Side-chain substitutions in an antibody Fv against an archaeal Lrp regulator

The target is an archaeal DNA-binding transcriptional regulator of the Lrp family, possibly a single domain of it.

Target sequence: MSVGFVLINVTPGKERDVFDLLLKEPDIPEIYPLFGEYDLIAKVMVKDFDQLSDIVFNRIRKINGVTDTKTLTGGKF

Starting Fv, numbered sequentially along each of VH and VL: VH: QVQLQESGPGLVKPSQTLSLTCSFSGFSLSESFHAVGWIRQPSGKGLEWLAHIAYNDVKYYNPSLKSRLTISKDTSKNQVSLKITSVTAADTAVYFCAHRDYFRGNLDYWGQGTLVTVSS VL: DIQMTQSTSSLSASVGDRVTITCRASQSIRNKLNWYQQKPGKAVKLLIYYASILQSGVPSRFSGSGSGTDYTLTISSLQQEDFATYFCQQRFSVALTFGQGTKLEIK

The predicted pose of the binder on its target:
């Protein structure tokens, strides 16, 4: 299992709606609202990069209200 | 419904520590996605953000003042405190506390402010 | 730090006038720009967030526009209660910064 982090921007006024939808995702154990350049950060548990890419492009970015994303992999905190 | 009120010493001598308290109602920092911040305004000047503290105890400080600032909360009392060490005349200002909306990041409710004068 | 500049510190206007207040950021802030109204003895009031969205309870004569580094607040028909100081503020970075303010005075 690998971890990816996805920074997410949303359409103004849809922040809570997108948050609530992402909270229901089984592959996203953690989702937090942020201050700063991005509105949300999602921790994504994946097998590999192909699964991360699939979740980002086919799940997260498809949500009504998501305007852009930035994916971070292999980072340490 | 959301209300905030600042309290402070009014007058502080140079080199001492300034202590401020924000008392609020209409939300709690035991509830997720709330934060309280401090902003100051020297007489005839603009607004300067100082710090904020979130419901999960994450703290943010103005980088230019960080070494002198300490923010803390007492969730059971609905209070947030700010300390500023080693004050000078440049710290004379009206001090505001404000609620920060976590989902939009806005300072959406403010107190009326409290004046603090640093003078010998 | 992202510097916010309001080039006009004071404006004189009459009731009924259309008033425009400008704000410039030292870098692009992607519309994460708020406008606030300050009157003496009163709590500061959020007017507009995300450059153009009216806060609940704010009269429709207030509007905001702009993108990138250049932003404006417009009052379409000035009312007596609108004489105040107006601040822009960026929330693009974690460290919030404000413009110096523009005081709107009665002519």

No affinity measurements lie behind what follows; structures and outcomes alike are predictions.

The first mutant combines VH F33Y and F103H. In the starting Fv, both phenylalanines lie against target Phe19 and Pro33, and VH Phe103 also reaches target Glu15 and Arg16. This mutant is predicted to bind far less avidly than the start, which remains the template, meaning the best design so far. The Fv can no longer be placed reliably on the target, so there are no new contacts to read. A smaller, more polar histidine may suit this patch poorly, but the two substitutions are not separated here.

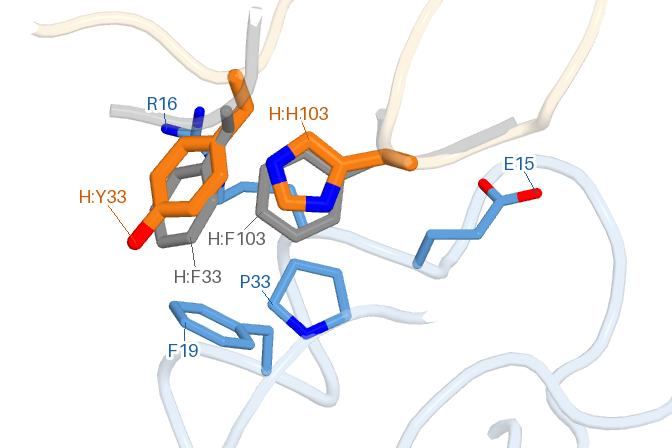
VH F103H and F33Y are shown with old side chains in gray, new ones in orange, and target Glu15, Arg16, Phe19 and Pro33 in blue. Here and below, any dashes link polar atoms that lie close in one sampled model; some don't hold up in repeat predictions, and the text doesn't count them.

Next come VH A35S and VL R30S. VH Ala35 rests on target Phe35, while VL Arg30 only brushes target Asn9, Glu37 and Asp68. The pair is predicted to destabilize the complex and is dropped. VL Ser30 still grazes target Glu37, but neither VH Ser35 nor VH His52 holds target Phe35, and VL Ile53 leaves target Pro12. The backbone hydrogen bond of VL Phe92 moves from target Glu37 to Gly36, and VH Ser32 gains one to target Arg16. A hydroxyl beside the target's aromatic ring could explain the shift, although either substitution may contribute.

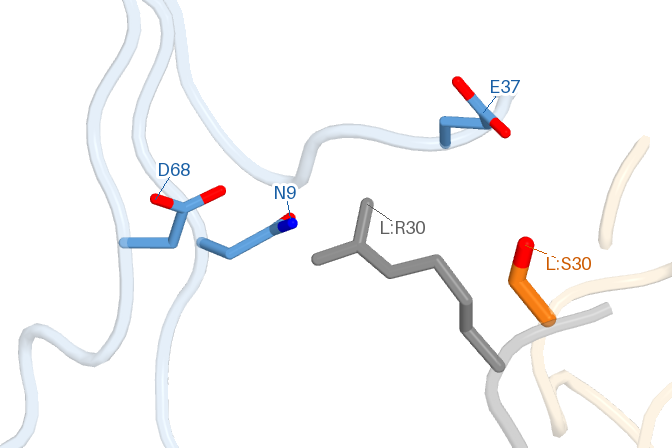
VL R30S is shown with target Asn9, Glu37 and Asp68.

VH H34V changes a CDR-H1 histidine that has no lasting contact with the target. The modelled interface is plausibly more stable, and this mutant becomes the template. The valine makes no lasting contact either, so contacts do not explain the gain. It may help position its neighbors, VH Phe33 and Ala35.

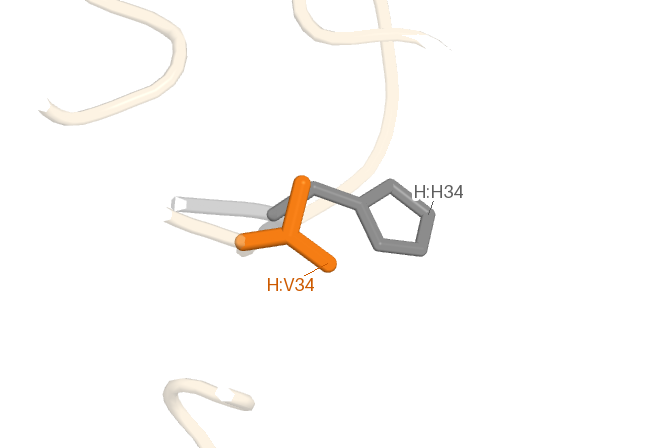
VH H34V is shown, with no target residue near enough to draw.

Now VH F33Y is made alone, adding a hydroxyl to the ring that lies on target Phe19 and Pro33. The mutant is expected to bind much as the template does and is not kept. Tyrosine covers the same residues, which suggests that the ring is what matters. It also makes VH F103H the likelier culprit in the first mutant.

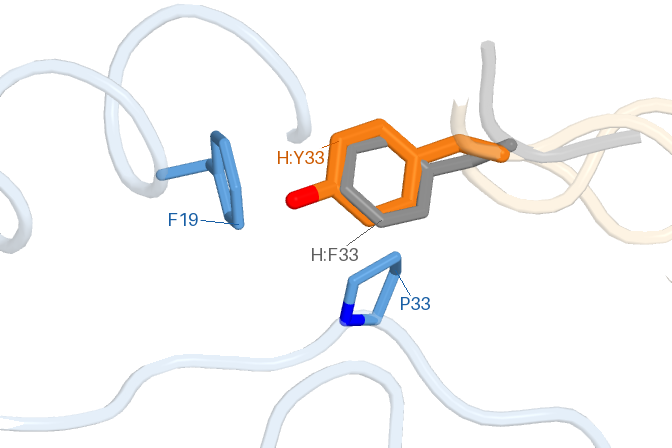
VH F33Y is shown with target Phe19 and Pro33.

Consider VH V36I with R104G. VH Val36 does not engage the target, whereas VH Arg104 forms a salt bridge with target Glu15. The computed outcome is a stabilized complex, and both substitutions enter the template. VH Ile36 stays out of contact, VH Gly104 only grazes target Glu15, and VH Tyr102 now reaches target Leu34. An exposed salt bridge is often worth little, and glycine may let CDR-H3 settle more closely, though the isoleucine could also be responsible.

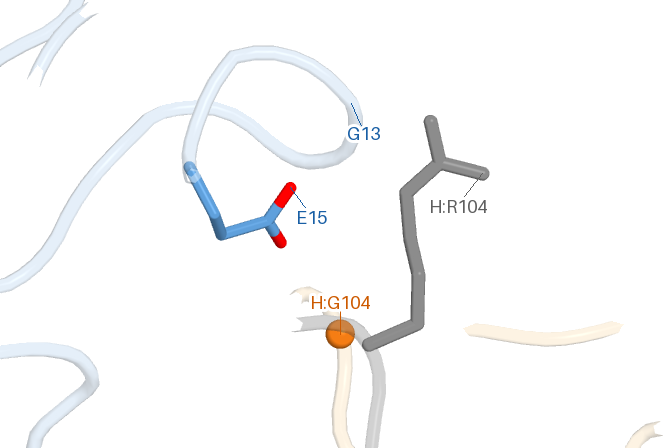
VH R104G is shown with target Gly13 and Glu15.

The next mutant carries VH E31T, F33Y and Y60I. VH Glu31 has no regular partner, VH Phe33 lies on target Phe19 and Pro33, and VH Tyr60 leans on target Phe35. The predicted interface is plausibly more stable, and all three join the template. VH Tyr33 keeps the ring's contacts, while VH Thr31 and Ile60 make no persistent ones. The contacts offer no reason for the gain. Since F33Y alone was neutral, the other two are likelier sources.

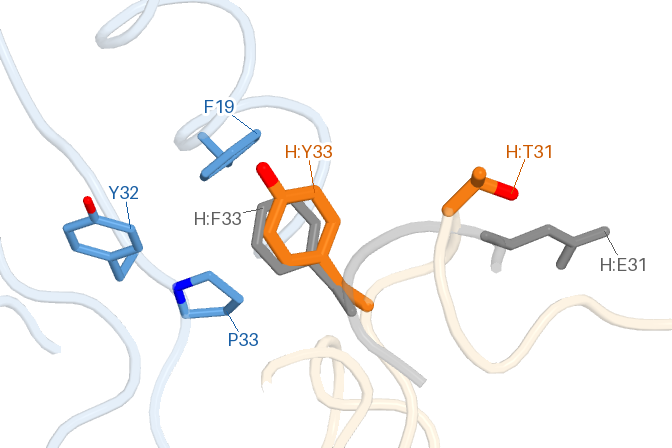
VH F33Y and E31T are shown with target Phe19, Tyr32 and Pro33.

VL I53L alters a CDR-L2 residue that sits against target Pro12. The mutant is predicted to bind about as avidly as the template, which stays as it is. Leucine meets the same proline, so this contact seems indifferent to where the side chain branches.

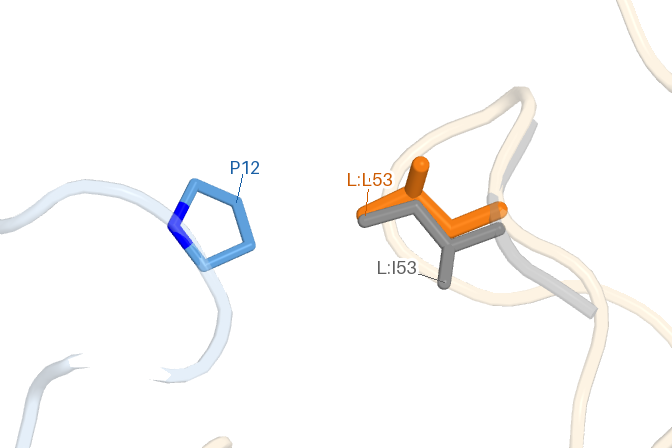
VL I53L is shown with target Pro12.

In CDR-L3, take VL F92I with S93T. VL Phe92 lies against target Glu37 and shares a backbone hydrogen bond with it, while VL Ser93 skims target Gly36. The pair leaves the modelled complex about as stable as before and is not retained. Both new residues reproduce the old contacts. A bond between main chains needs no particular side chain, which probably explains the tolerance.

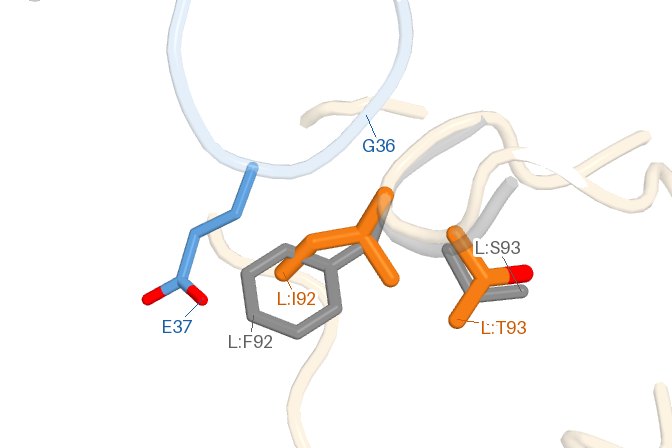
VL F92I and S93T are shown with target Gly36 and Glu37.

VH R100Y replaces a CDR-H3 arginine that lies against target Phe35. The computed interface is far less stable, and the template stands. Tyrosine still meets target Phe35, but that ring now touches VH Ile60 and VL Val94 and has left VH Ala35. Arginine is flexible and can lay its flat, charged end over an aromatic face, whereas the rigid tyrosine seems to displace the target ring from its seat. Notice that added contacts need not mean a better fit.

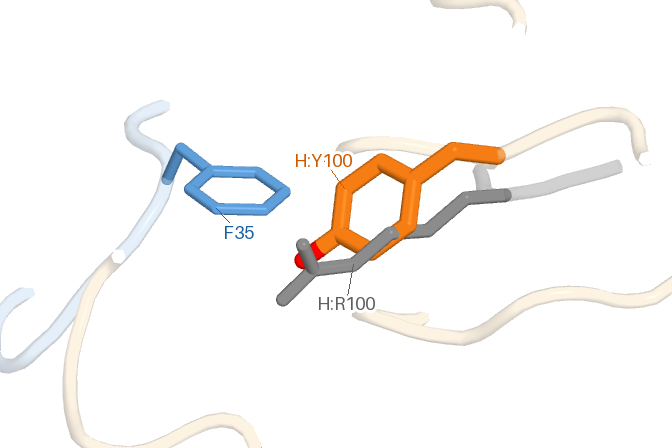
VH R100Y is shown with target Phe35.

Further along the loop are VH Y102F and F103V. VH Tyr102 covers target Pro33, Leu34 and Phe35, and VH Phe103 spans target Glu15, Arg16, Phe19 and Pro33. The mutant is expected to bind far less avidly than the template and is discarded. VH Val103 reaches only target Glu15, while VH Phe102 keeps target Pro33 but trades Leu34 and Phe35 for Arg16 and Phe19. Apparently one ring moves into the space the other vacates and cannot cover both patches.

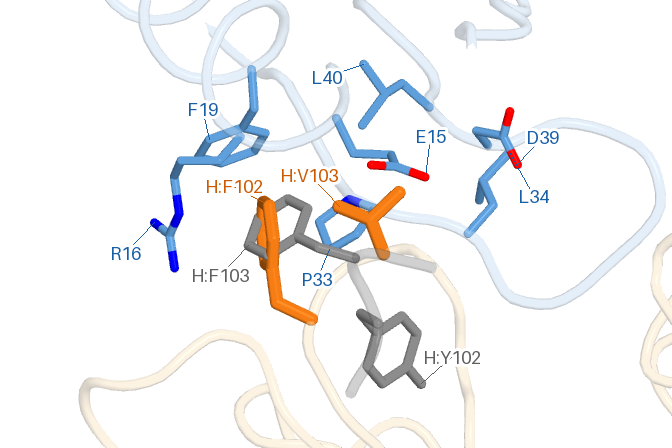
VH F103V and Y102F are shown with target residues including Glu15, Arg16, Phe19, Pro33 and Leu34.

VH Y33F, A54S and G104R are made together. VH Tyr33 rests on target Phe19 and Pro33, VH Ala54 has no stable contact, and VH Gly104 grazes target Glu15. The combination is predicted to destabilize the complex and is not kept. VH Phe33 holds the same partners, VH Ser54 brushes target Phe35, and VH Arg104 regains its salt bridge to target Glu15. Twice now the design with that bridge fares worse, which hints that glycine suits the loop, although neither comparison isolates it.

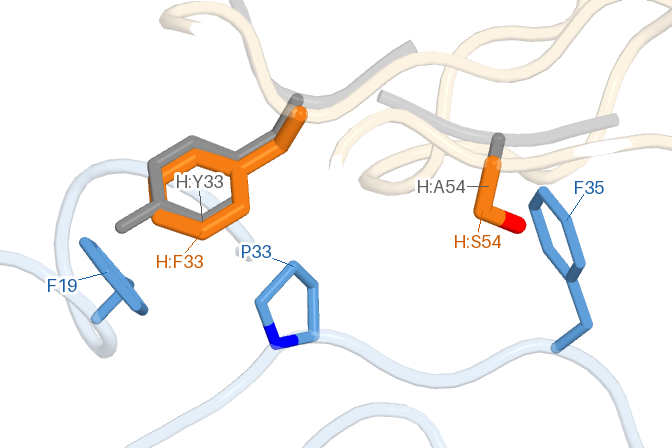
VH Y33F and A54S are shown with target Phe19, Pro33 and Phe35.

Another mutant joins VH Y33F and R100S with VL I53L. The tyrosine touches target Phe19 and Pro33, the arginine target Phe35, and the isoleucine target Pro12. The modelled interface is much less stable, so the template is unchanged. Neither VH Ser100 nor VH Ala35 holds target Phe35, VH Tyr102 loses target Leu34, and target Arg16 passes from VH Phe103 to VH Phe33. VL Leu53 only skims target Pro12. New VL contacts, including a salt bridge from VL Arg30 to target Asp68, do not compensate. The other two exchanges looked neutral alone, so the likely cause is the gap left by the arginine.

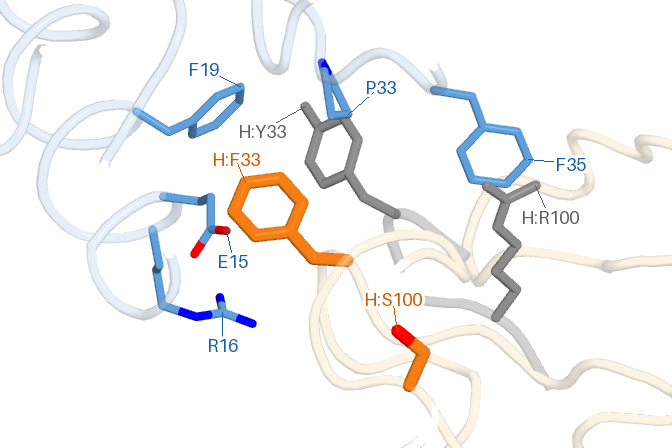
VH Y33F and R100S are shown with target Glu15, Arg16, Phe19, Pro33 and Phe35.

VH R100Y, Y102I and F103Q replace the CDR-H3 side chains that together cover target Pro33 to Phe35 and the helix residues Glu15, Arg16 and Phe19. This mutant is predicted to bind far less avidly than the template and is set aside. VH Tyr100 and Ile102 keep their predecessors' partners, and VH Ala54, VH Ile60 and VL Val94 now meet target Phe35, but VH Gln103 retains only target Pro33. R100Y alone was already costly, and uncovering the helix probably adds to the damage.

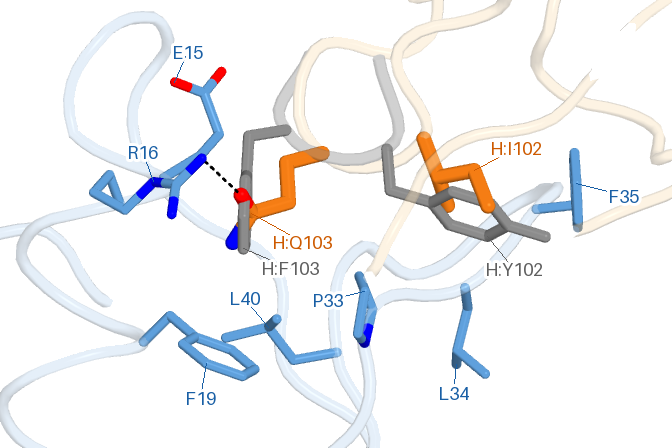
VH F103Q and Y102I are shown with target residues including Glu15, Arg16, Phe19 and Pro33 to Phe35.

Now pair VH Y102F with VL K32N. The tyrosine lies along target Pro33 to Phe35. The lysine donates hydrogen bonds to the backbone of target Gly36 and Glu37 and forms a salt bridge with target Asp39. The expected outcome is a destabilized complex, and neither substitution is adopted. VH Phe102 preserves the tyrosine's contacts, whereas VL Asn32 keeps none of the lysine's. The short, uncharged asparagine is therefore the likelier cause, though the lost hydroxyl may also count.

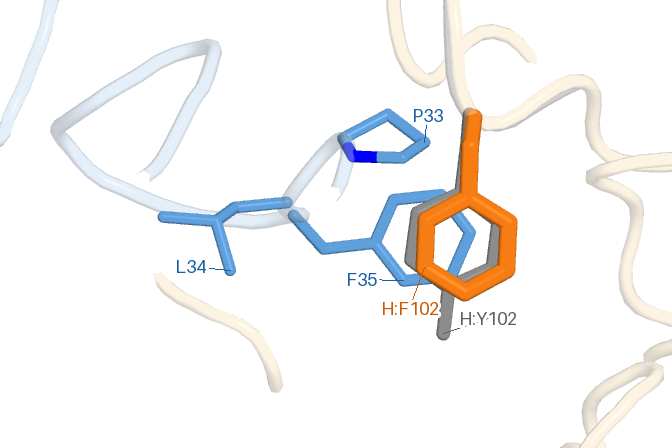
VH Y102F is shown with target Pro33, Leu34 and Phe35.

VL R30K changes an arginine with no lasting target contact in the current template. The predicted interface is plausibly as stable as before, and the arginine stays. Lysine finds no partner either, and keeping the charge at a peripheral site presumably changes little.

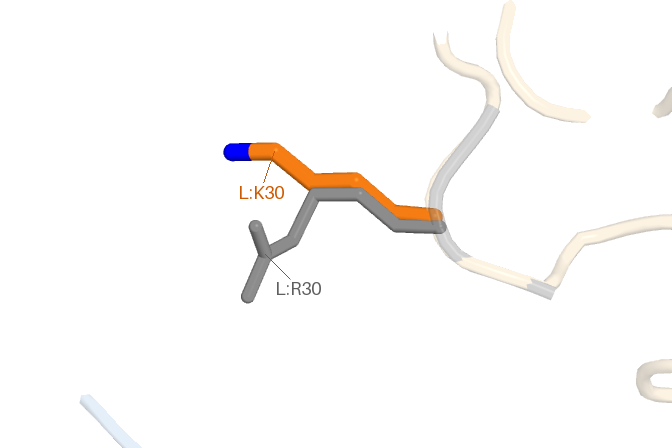
VL R30K is shown, with no target residue within drawing range.

VH Y33F and VL I53L are then made as a pair, the first where tyrosine meets target Phe19 and Pro33, the second where isoleucine meets target Pro12. The mutant is expected to bind much as the template does and is not carried forward. These contacts all persist. Because the same pair together with VH R100S fared far worse, we can now attribute that loss to replacing the arginine.

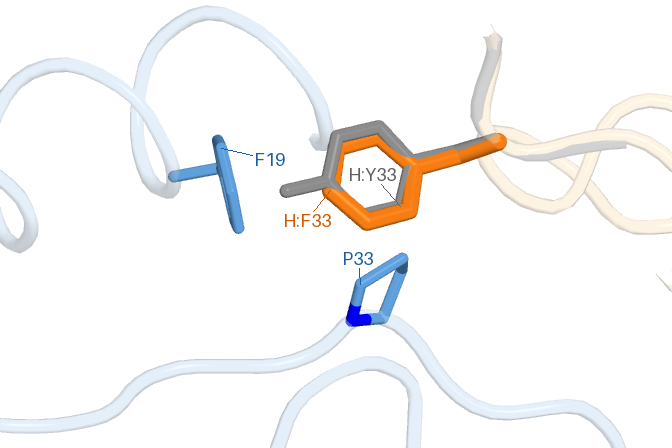
VH Y33F is shown with target Phe19 and Pro33.

Next take VH Y55F, F103M and G105S. VH Tyr55 lightly touches target Tyr32 and Pro33, VH Phe103 spans target Glu15, Arg16, Phe19 and Pro33, and VH Gly105 grazes target Phe35. The set is predicted to destabilize the complex severely and is rejected. No reliable bound arrangement emerges, so contacts cannot tell us why. Every mutant lacking VH Phe103 does badly, which points to the missing ring, but serine may also restrict a loop that needs glycine.

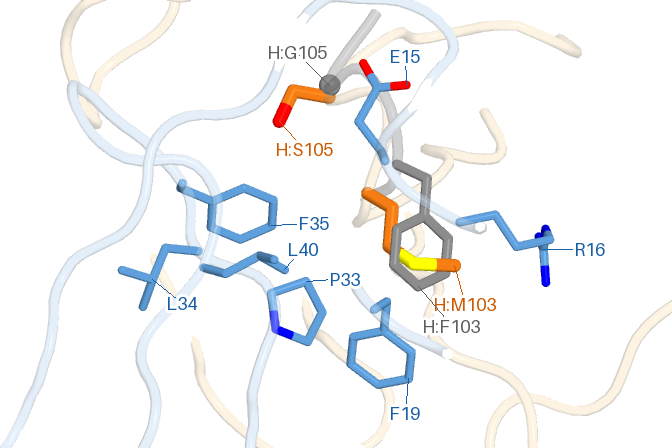
VH F103M and G105S are shown with target residues including Glu15, Arg16, Phe19, Pro33 and Phe35.

VL I29V shortens a CDR-L1 residue that does not engage the target. The computed interface is plausibly as stable as before, and the template is retained. Valine also stays out of contact, and the loop presumably absorbs the loss of a methyl group.

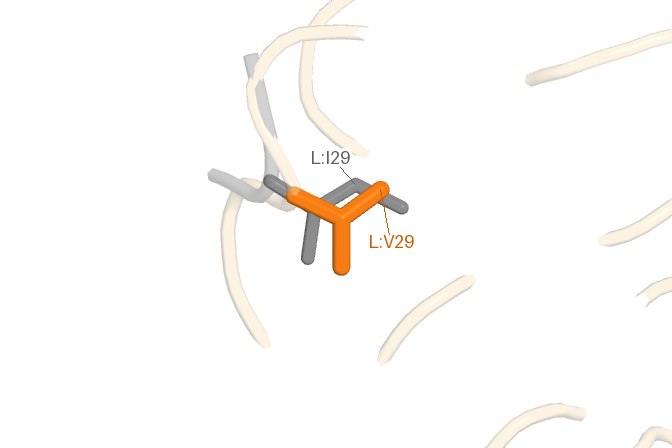
VL I29V is shown, with no target residue close enough to include.

The best design overall is thus the template carrying VH E31T, F33Y, H34V, V36I, Y60I and R104G, with VL unchanged. It is predicted to bind far better than the start, and its interface is modelled with confidence.

Final Fv: VH: QVQLQESGPGLVKPSQTLSLTCSFSGFSLSTSYVAIGWIRQPSGKGLEWLAHIAYNDVKIYNPSLKSRLTISKDTSKNQVSLKITSVTAADTAVYFCAHRDYFGGNLDYWGQGTLVTVSS VL: DIQMTQSTSSLSASVGDRVTITCRASQSIRNKLNWYQQKPGKAVKLLIYYASILQSGVPSRFSGSGSGTDYTLTISSLQQEDFATYFCQQRFSVALTFGQGTKLEIK

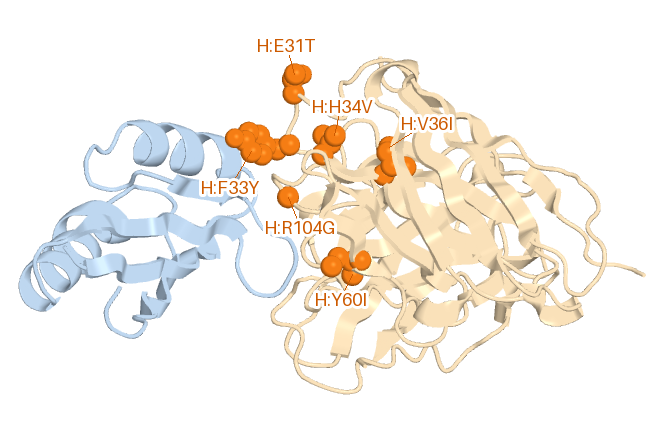
The whole final complex is shown with the target in pale blue, the Fv in pale orange, and side chains that differ from the start as orange spheres.

Against this target, the predictions favor a binder that cradles target Phe35 among VH Ala35, His52, Arg100 and Tyr102, and lays aromatic rings on target Phe19 and Pro33. Phenylalanine or tyrosine serves at VH position 33. Phenylalanine is favored at VH position 103, although it was never replaced alone. The polar stretch from target Gly36 to Asp39 calls for the positive charges of VL Lys32 and Arg91 and a backbone hydrogen bond from VL position 92, where isoleucine also serves. Target Pro12 takes nonpolar contact from VL Tyr50 and from isoleucine or leucine at VL position 53.

The predictions argue against tyrosine or serine at VH position 100 and, less directly, against smaller or more polar residues at VH position 103, serine at VH position 35, and loss of VL Lys32. They favor keeping this core and adjusting the CDR residues around it, even when that gives up a peripheral contact such as the salt bridge to target Glu15.